How does a binder hold on to a surface where many carboxylates surround a few aromatic rings? The charged groups need partners to replace the water they give up, while the rings need close, nonpolar cover. This site on a DUF1033 domain-containing protein from Granulicatella balaenopterae poses both problems, and adds a pair of lysines.

Target sequence: MFQVKVMRGYSEPWWFFEDWQEDVINSQSYQGLATAKIAFNQLKEEYKVQFDHMKAKNNYCIAFWNDNDIEFCEECDDDVQIFTGILIVDQNNQLVIEKEVGEKSVKES

The binder is a 123-residue nanobody with this starting sequence: QVQLQESGGGLVQAGGSLRLSCAASERTFRLYAVGWFRQAPGREREFLAQIFRVGSRRYYAESVKDRTTISRDNAKNTVYLEMNNLNADDTGIYFCAAYRGPGGDAEEDFDYWGQGTQVTVSS

In silico complex, binder last:
């Protein structure tokens, strides 16, 4: 069981703060990872058109934003950037990460 | 533009604790996410923790989260790092850093840096 989640809030989707699920605005469940990946990739392509900026933490955790999508934050006494995030989690709400074999998994200094 | 100044470094005994401060000259410092990094001799800068500007949210590197606390006092424009149960591997230069826009936990995600404060852990 996997879920494709959409998040919206003041932070990128990859921090997993204790209250991170409060930012989830949509969640769809899938029996298999392959089906979840298809749904995720469809959202990714849609959001690449809708948003000016994106940053990925890994293959299935991506933040999107527009510079003008800001909100006044009373705690901050300032405008803050709003992020829209998409991610795949497993049944334990753990981020799905695909390891890329041989790719920069070993870093030389 | 914000200028950062670390303090609280020095010599600490193994098993002891430290409290570092990161003070800013900018009155809008509360508008920044603030993080701590450290650099041991011959190694790359290592992310330790950051405190976000919203909701008092905090994020810790897995390697130190059990013994590390980050906090902020916006009235004093200061962020603190407390670390307990120190050992020799904790020796290094500790840097505070800040950003206001999109961020991360890597060195390149932070826009402003302090000069660093040396922490030396003796056995």
């Amino acid at each position: 069981m996997f879920q494709v989640k959409v998040m919206r809030g003041y932070s990128e989707p990859w921090w997993f703060f204790e209250d991170w699920q409060e930012d989830v605005i949509n969640s769809q469940s899938y029996q298999g990872l392959a089906t979840a990946k298809i749904a995720f990739n469809q959202l990714k392509e849609e959001y690449k058109v809708q948003f000016d900026h994106m940053k990925a933490k890994n293959n299935y955790c991506i933040a999107f934003w527009n510079d003008n999508d800001i909100e006044f934050c009373e705690e901050c006494d300032d405008d803050v950037q709003i992020f829209t995030g998409i991610l795949i989690v497993d049944q334990n709400n753990q981020l799905v990460i695909e390891k890329e074999v041989g790719e920069k998994s070993v870093k030389e200094s | 533009q914000v200028q950062l100044q670390e303090s609280g470094g020095g010599l600490v005994q193994a098993g002891g604790s430290l409290r570092l401060s990161c003070a800013a000259s900018e009155r809008t410092f509360r508008l920044y996410a603030v993080g701590w990094f450290r650099q041991a001799p011959g190694r790359e800068r290592e992310f330790l923790a950051q405190i976000f500007r919203v909701g008092s949210r905090r994020y810790y590197a897995e390697s130190v989260k059990d013994r590390t606390t980050i906090s902020r006092d916006n009235a004093k424009n200061t962020v603190y790092l407390e670390m307990n149960n120190l050992n020799a591997d904790d020796t290094g230069i500790y840097f505070c850093a800040a950003y206001r826009g999109p961020g991360g936990d890597a060195e390149e995600d932070f826009d402003y840096w302090g000069q660093g404060t040396q922490v030396t852990v003796s056995s």

Every structure and outcome here is computed, and none is measured at the bench. Numbering runs sequentially along each chain, with no antibody scheme. Substitutions are always in the binder, and each variant is made from and compared with the parent, the best design so far.

At the start, the binder's CDR1 lies against target C76, D77 and D78. CDR2 covers target W15 and F17 and extends arginines toward the aspartates. CDR3 rests on target W65 and F83 and offers its own aspartates to target K55 and K57.

G104->V + D105->I probably impairs binding severely. In the parent, D105 forms a salt bridge with target K57 and lies against target W15, while G104 only grazes the target. The variant has no reliably predicted pose. Losing the charge pair or crowding the loop with branched side chains could each be responsible.

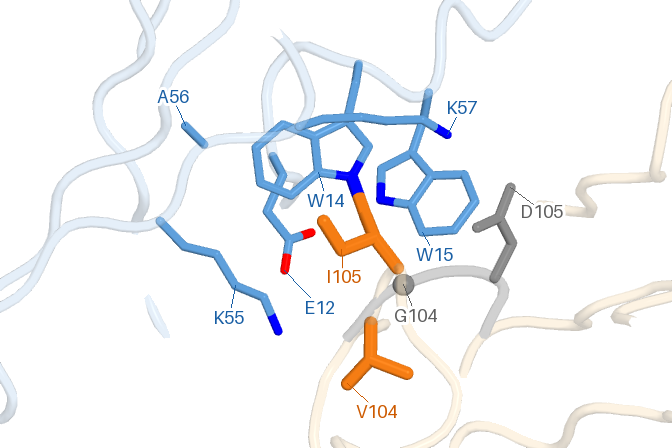
G104->V + D105->I near target W15, K55 and K57, with old side chains in gray, new ones in orange and target residues in blue. These views use one predicted model apiece and draw its polar contacts as dashes; a bond that most other predictions lack is treated as absent in the text.

Adding V54->E to the binder should leave binding about the same. This CDR2 valine touches target Y10 and C76. Glutamate keeps only the C76 contact, and the neighbouring binder G55 loses its backbone hydrogen bond to target E75. These losses appear tolerable, but the parent stays.

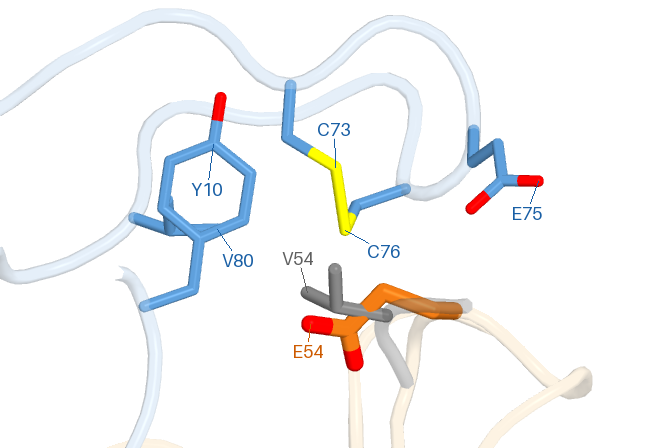
V54->E beside target Y10, E75 and C76.

In silico, the R57->Y + Y59->L variant's affinity falls far below the parent's. R57 in CDR2 pairs with target D19 and D23, hydrogen-bonds to S11 and leans on F17, while binder Y59 covers target W15. The altered binder cannot be placed with confidence. Tyrosine lacks the charge that suits those aspartates, though the leucine may share the blame.

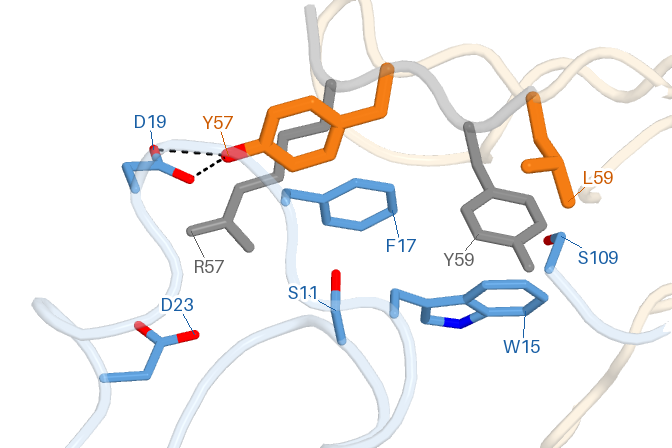
R57->Y + Y59->L with target S11, W15, F17, D19 and D23.

The binder with Y99->F is predicted to underperform the parent by a wide margin. Y99 in CDR3 only brushes target W15, yet removing its hydroxyl leaves no dependable pose. The contacts do not explain this. One possibility is that the hydroxyl helps hold the loop in shape.

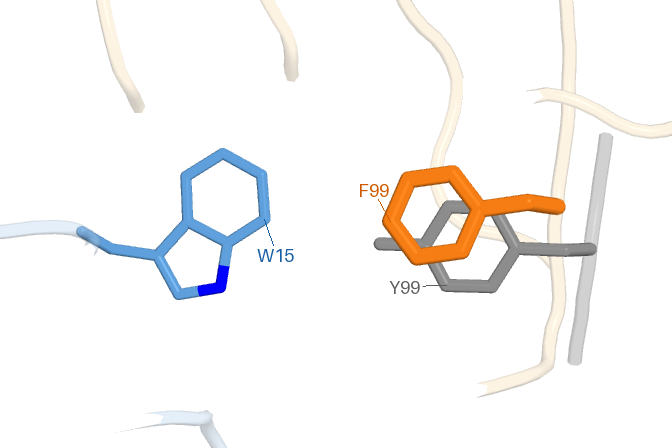
Y99->F next to target W15.

Y59->F + P102->L is probably a neutral change. Phenylalanine still covers target W15. Leucine keeps the CDR3 proline's contacts with target W65 and F83 and adds K55, but binder G103 loses its backbone hydrogen bond to that lysine. The gain and loss may cancel, and neither substitution is kept.

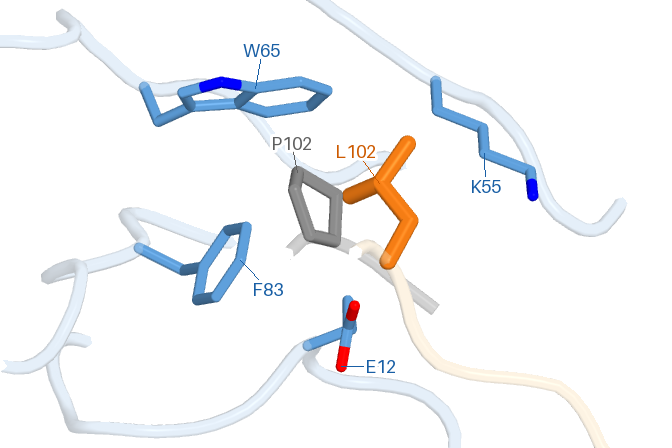
P102->L among target E12, K55, W65 and F83.

If R57->D + G104->F is introduced, binding is expected to weaken sharply. No convincing complex emerges. Aspartate puts a negative charge where arginine paired with target D19 and D23, so repulsion is plausible. Phenylalanine also adds bulk near target W15 and K55, and the two effects cannot be separated.

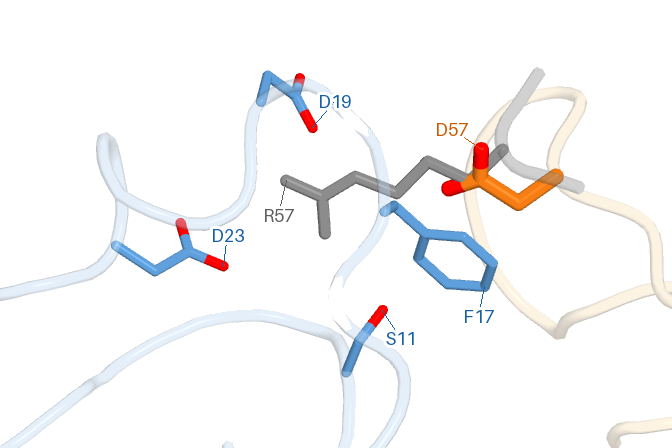
R57->D with target S11, F17, D19 and D23.

R53->Y + Y59->L probably impairs binding. R53 in CDR2 makes a salt bridge to target D78 and a hydrogen bond to the D79 backbone, and tyrosine trades both for contact with target V80. Leucine still reaches target W15, although binder Q50 no longer does. The new packing seems poor compensation for what is lost.

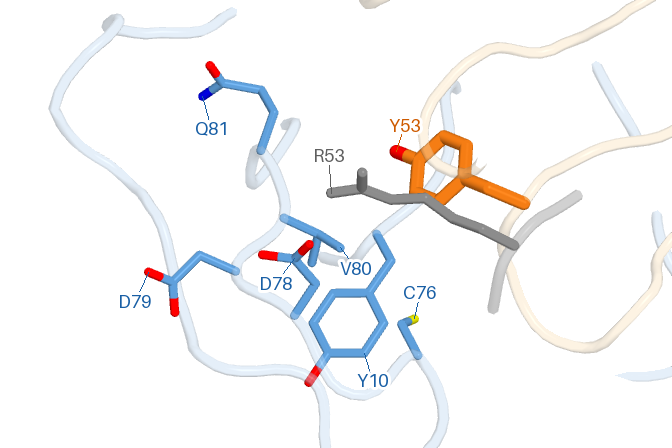
R53->Y near target D78, D79 and V80.

Adding G103->S should make binding much weaker. The backbone of this CDR3 glycine hydrogen-bonds to target E12 and K55, and with serine the pose becomes uncertain. Glycine can adopt backbone angles and fit spaces that other residues cannot, which may be why even a small side chain is costly.

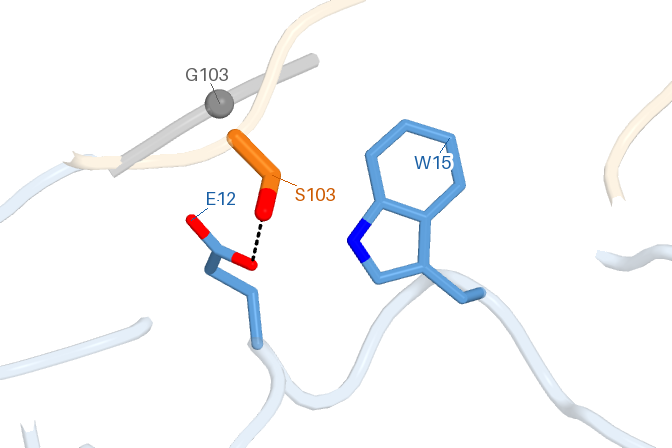
G103->S beside target E12 and W15.

For R57->T, computed affinity declines steeply relative to the parent. Threonine is short and neutral, ill suited to replacing the salt bridges to target D19 and D23 or the contact with F17, and the binder finds no clear placement. Here the substitution stands alone, so replacing R57 is enough to cause a large predicted loss.

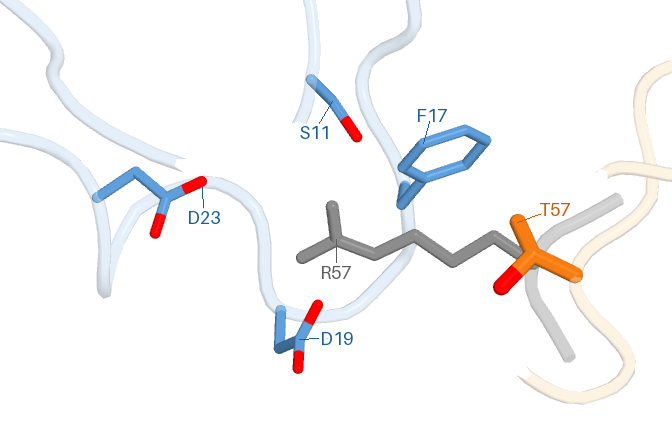
R57->T with target S11, F17, D19 and D23.

The binder with G55->R + R58->T is predicted to outbind the parent. The new CDR2 arginine keeps the backbone hydrogen bond to target E75 and adds a salt bridge to target D19. Binder position 58 only skims target F17, before and after. The added charge pair is the likelier cause, though this variant does not isolate it. Both substitutions pass into the new parent.

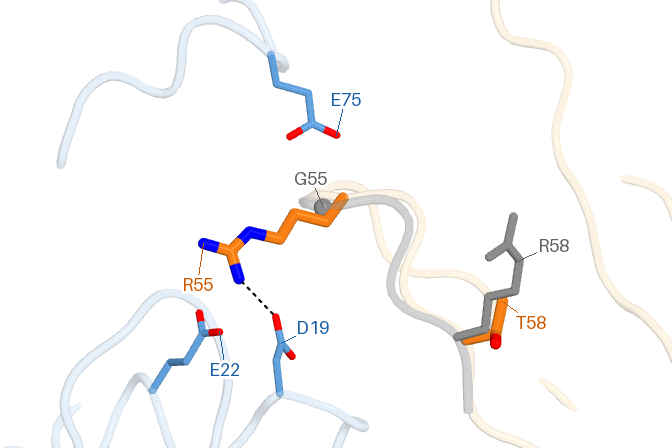
G55->R + R58->T with target D19, E22 and E75.

F52->Y + Y59->F probably gives a worse binder. Both CDR2 rings keep their aromatic partners, and Y52 gains hydrogen bonds to target E12 and the Y10 backbone. Binder R30 and R55 gain contacts too. However, binder R53 loses its salt bridge to target D78, and binder D105 leaves target W15. New hydrogen bonds may not repay the cost of burying a hydroxyl and disturbing existing pairs.

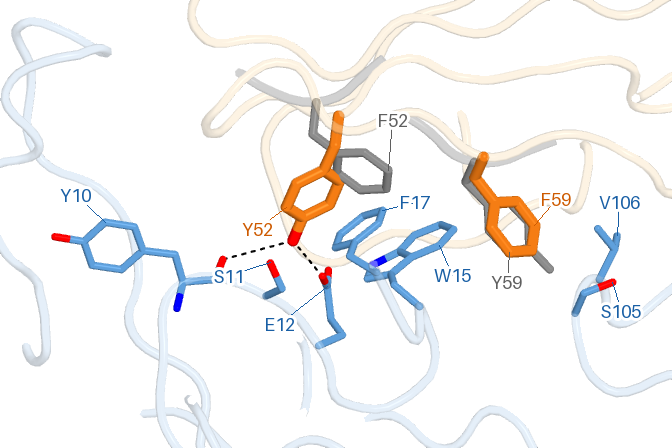
F52->Y + Y59->F with target Y10, S11, E12, W15 and F17.

If V54->A + Y59->R is introduced, predicted binding weakens greatly. Alanine gives up valine's contact with target Y10. Arginine still lies on target W15, but puts a charged chain where a ring was. The link from binder R53 to target D78 is also lost, along with contacts made by binder R30 and D105. Poorer nonpolar cover at either substituted position could be the cause.

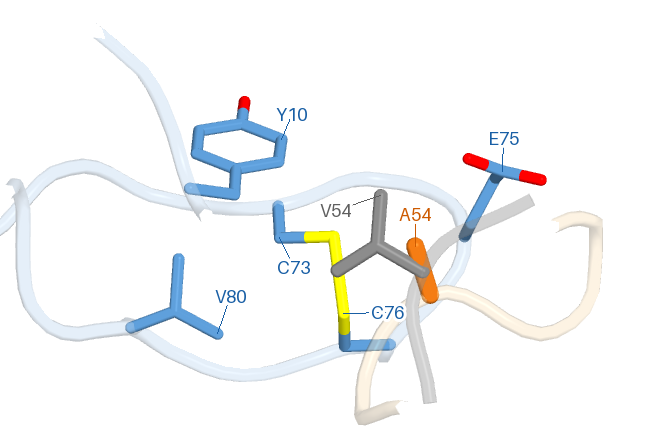
V54->A near target Y10, E75 and C76.

R53->I + R57->I probably damages binding badly. In the parent, these arginines pair with target D78 and D19, respectively. Isoleucine offers packing but no charge, and no trustworthy pose results. This fits the idea that CDR2 needs anchors in the acidic patches.

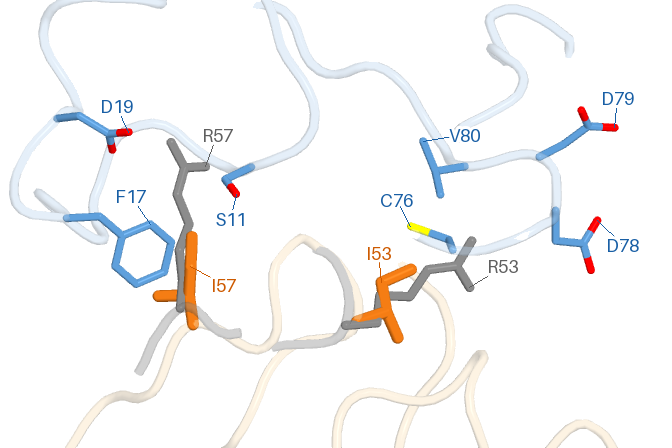
R53->I + R57->I with target F17, D19, D78, D79 and V80.

Adding F52->M should make little difference to binding. Methionine covers target W15 and F17 as phenylalanine does. Elsewhere, binder R55 gains contact with target E75 and binder D105 loses contact with target W15. A sizeable nonpolar side chain seems sufficient here, with or without a ring. The parent keeps F52.

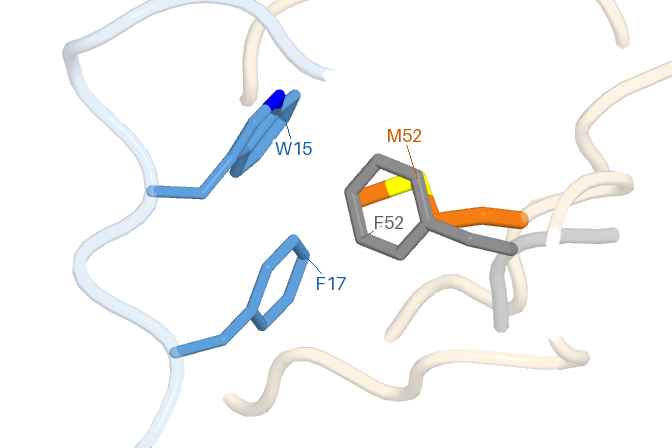
F52->M against target W15 and F17.

In silico, the F29->S + V54->E variant's affinity improves over the parent's. F29 in CDR1 has no persistent target contact, whereas serine sits against target C76 and hydrogen-bonds to its backbone. E54 keeps the contact with target Y10 and bonds to S11, but comes close to the like charge of target D23.

Other contacts rearrange: binder Y32 gains a hydrogen bond to target E12 and binder R55 a salt bridge to target D23, while binder L31 and R100 let go of target D78. Either substitution could account for the net gain, and both are carried forward.

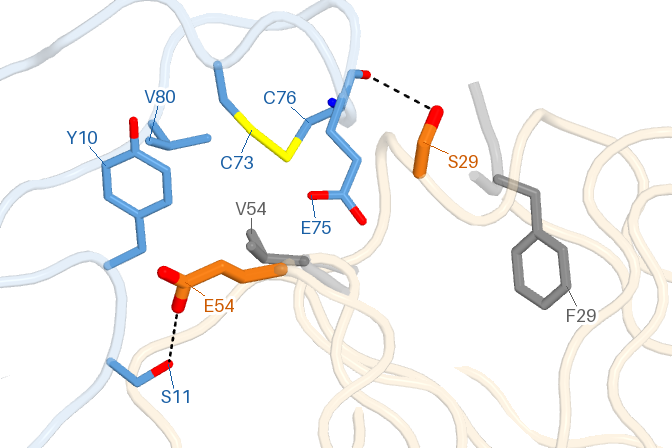
F29->S + V54->E with target Y10, S11, E75 and C76.

The binder with R55->G is expected to fall far short of the parent. Here R55 forms salt bridges with target D19, E22 and D23. Glycine retains the backbone hydrogen bond to target E75 but none of the charge pairs. Because binder T58 stays in place, this reversal isolates the value of the arginine side chain.

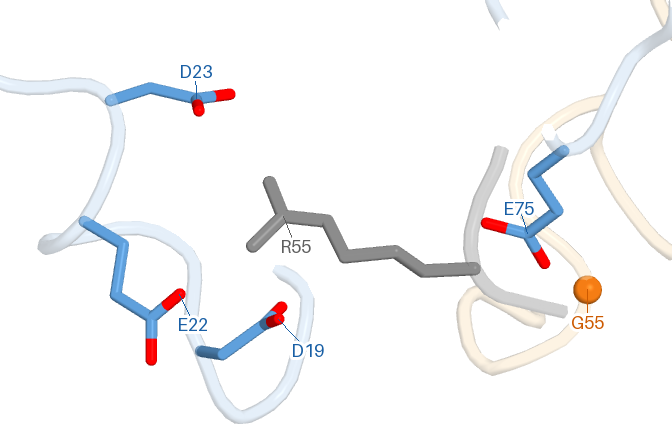
R55->G with target D19, E22, D23 and E75.

E54->V probably makes a better binder. Valine still touches target Y10, and gives up the hydrogen bond to target S11 while removing a negative charge near D23. Binder R55 and R57 lose their salt bridges to that aspartate, but binder Y32, R53 and P102 gain contacts with target F83, D79 and K55, respectively.

Glutamate is neutral in the starting design, where it shows no such approach to target D23, so its cost seems to depend on context. This variant becomes the parent. It differs from the earlier G55->R + R58->T parent only by F29->S, which can now be credited with a predicted gain.

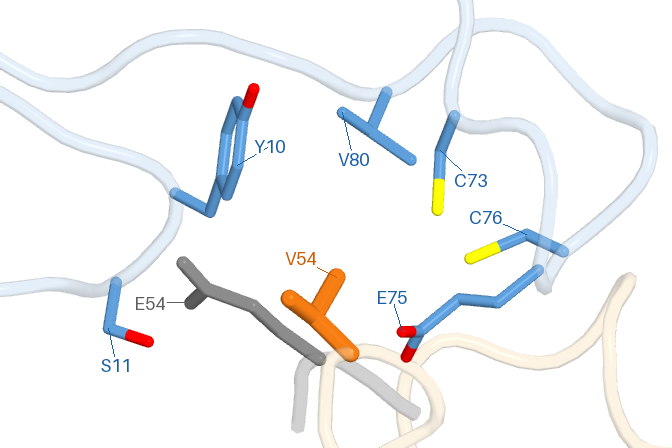
E54->V with target Y10, S11, E75 and C76.

If R55->G + G104->N is introduced, binding is predicted to weaken. The salt bridge from binder R55 to target D19 disappears, and N104 finds no lasting partner. The pose shifts: binder Y32 moves from target E12 and F83 to Q81, and target W15 loses binder Y59 while gaining binder A33. The missing arginine is a likely cause, though asparagine's part is unresolved.

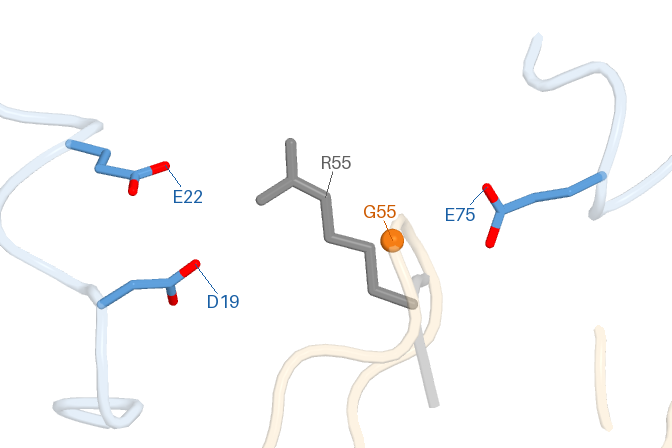
R55->G with target D19, E22 and E75.

The best design overall carries F29->S + G55->R + R58->T. It is predicted to bind far better than the start, and its interface is modelled with confidence.

Final sequence: QVQLQESGGGLVQAGGSLRLSCAASERTSRLYAVGWFRQAPGREREFLAQIFRVRSRTYYAESVKDRTTISRDNAKNTVYLEMNNLNADDTGIYFCAAYRGPGGDAEEDFDYWGQGTQVTVSS

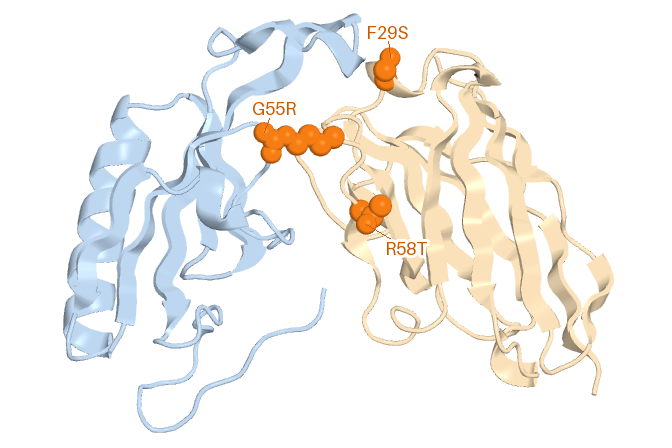
The whole final complex, with the target in pale blue, the binder in pale orange and the side chains changed by F29->S + G55->R + R58->T as orange spheres.

The predictions favor a binder that meets the target's acidic patches with long, positive side chains in CDR2: R53 for target D78, and R55 and R57 for the cluster around target D19. Between these anchors they favor nonpolar cover, with valine at binder position 54 against target Y10, phenylalanine or methionine at 52 over target W15 and F17, and probably an aromatic ring at 59. In CDR1, serine at 29 suits the backbone of target C76. In CDR3, they favor keeping Y99 and G103 and, on less direct evidence, G104 and the aspartates at 105 and 109 that face the target's lysines.

They disfavor removing the CDR2 arginines, placing negative charge close to target D19 and D23, and adding a side chain at binder position 103. An extra hydrogen bond appears worthwhile only when its chemistry suits the surrounding surface.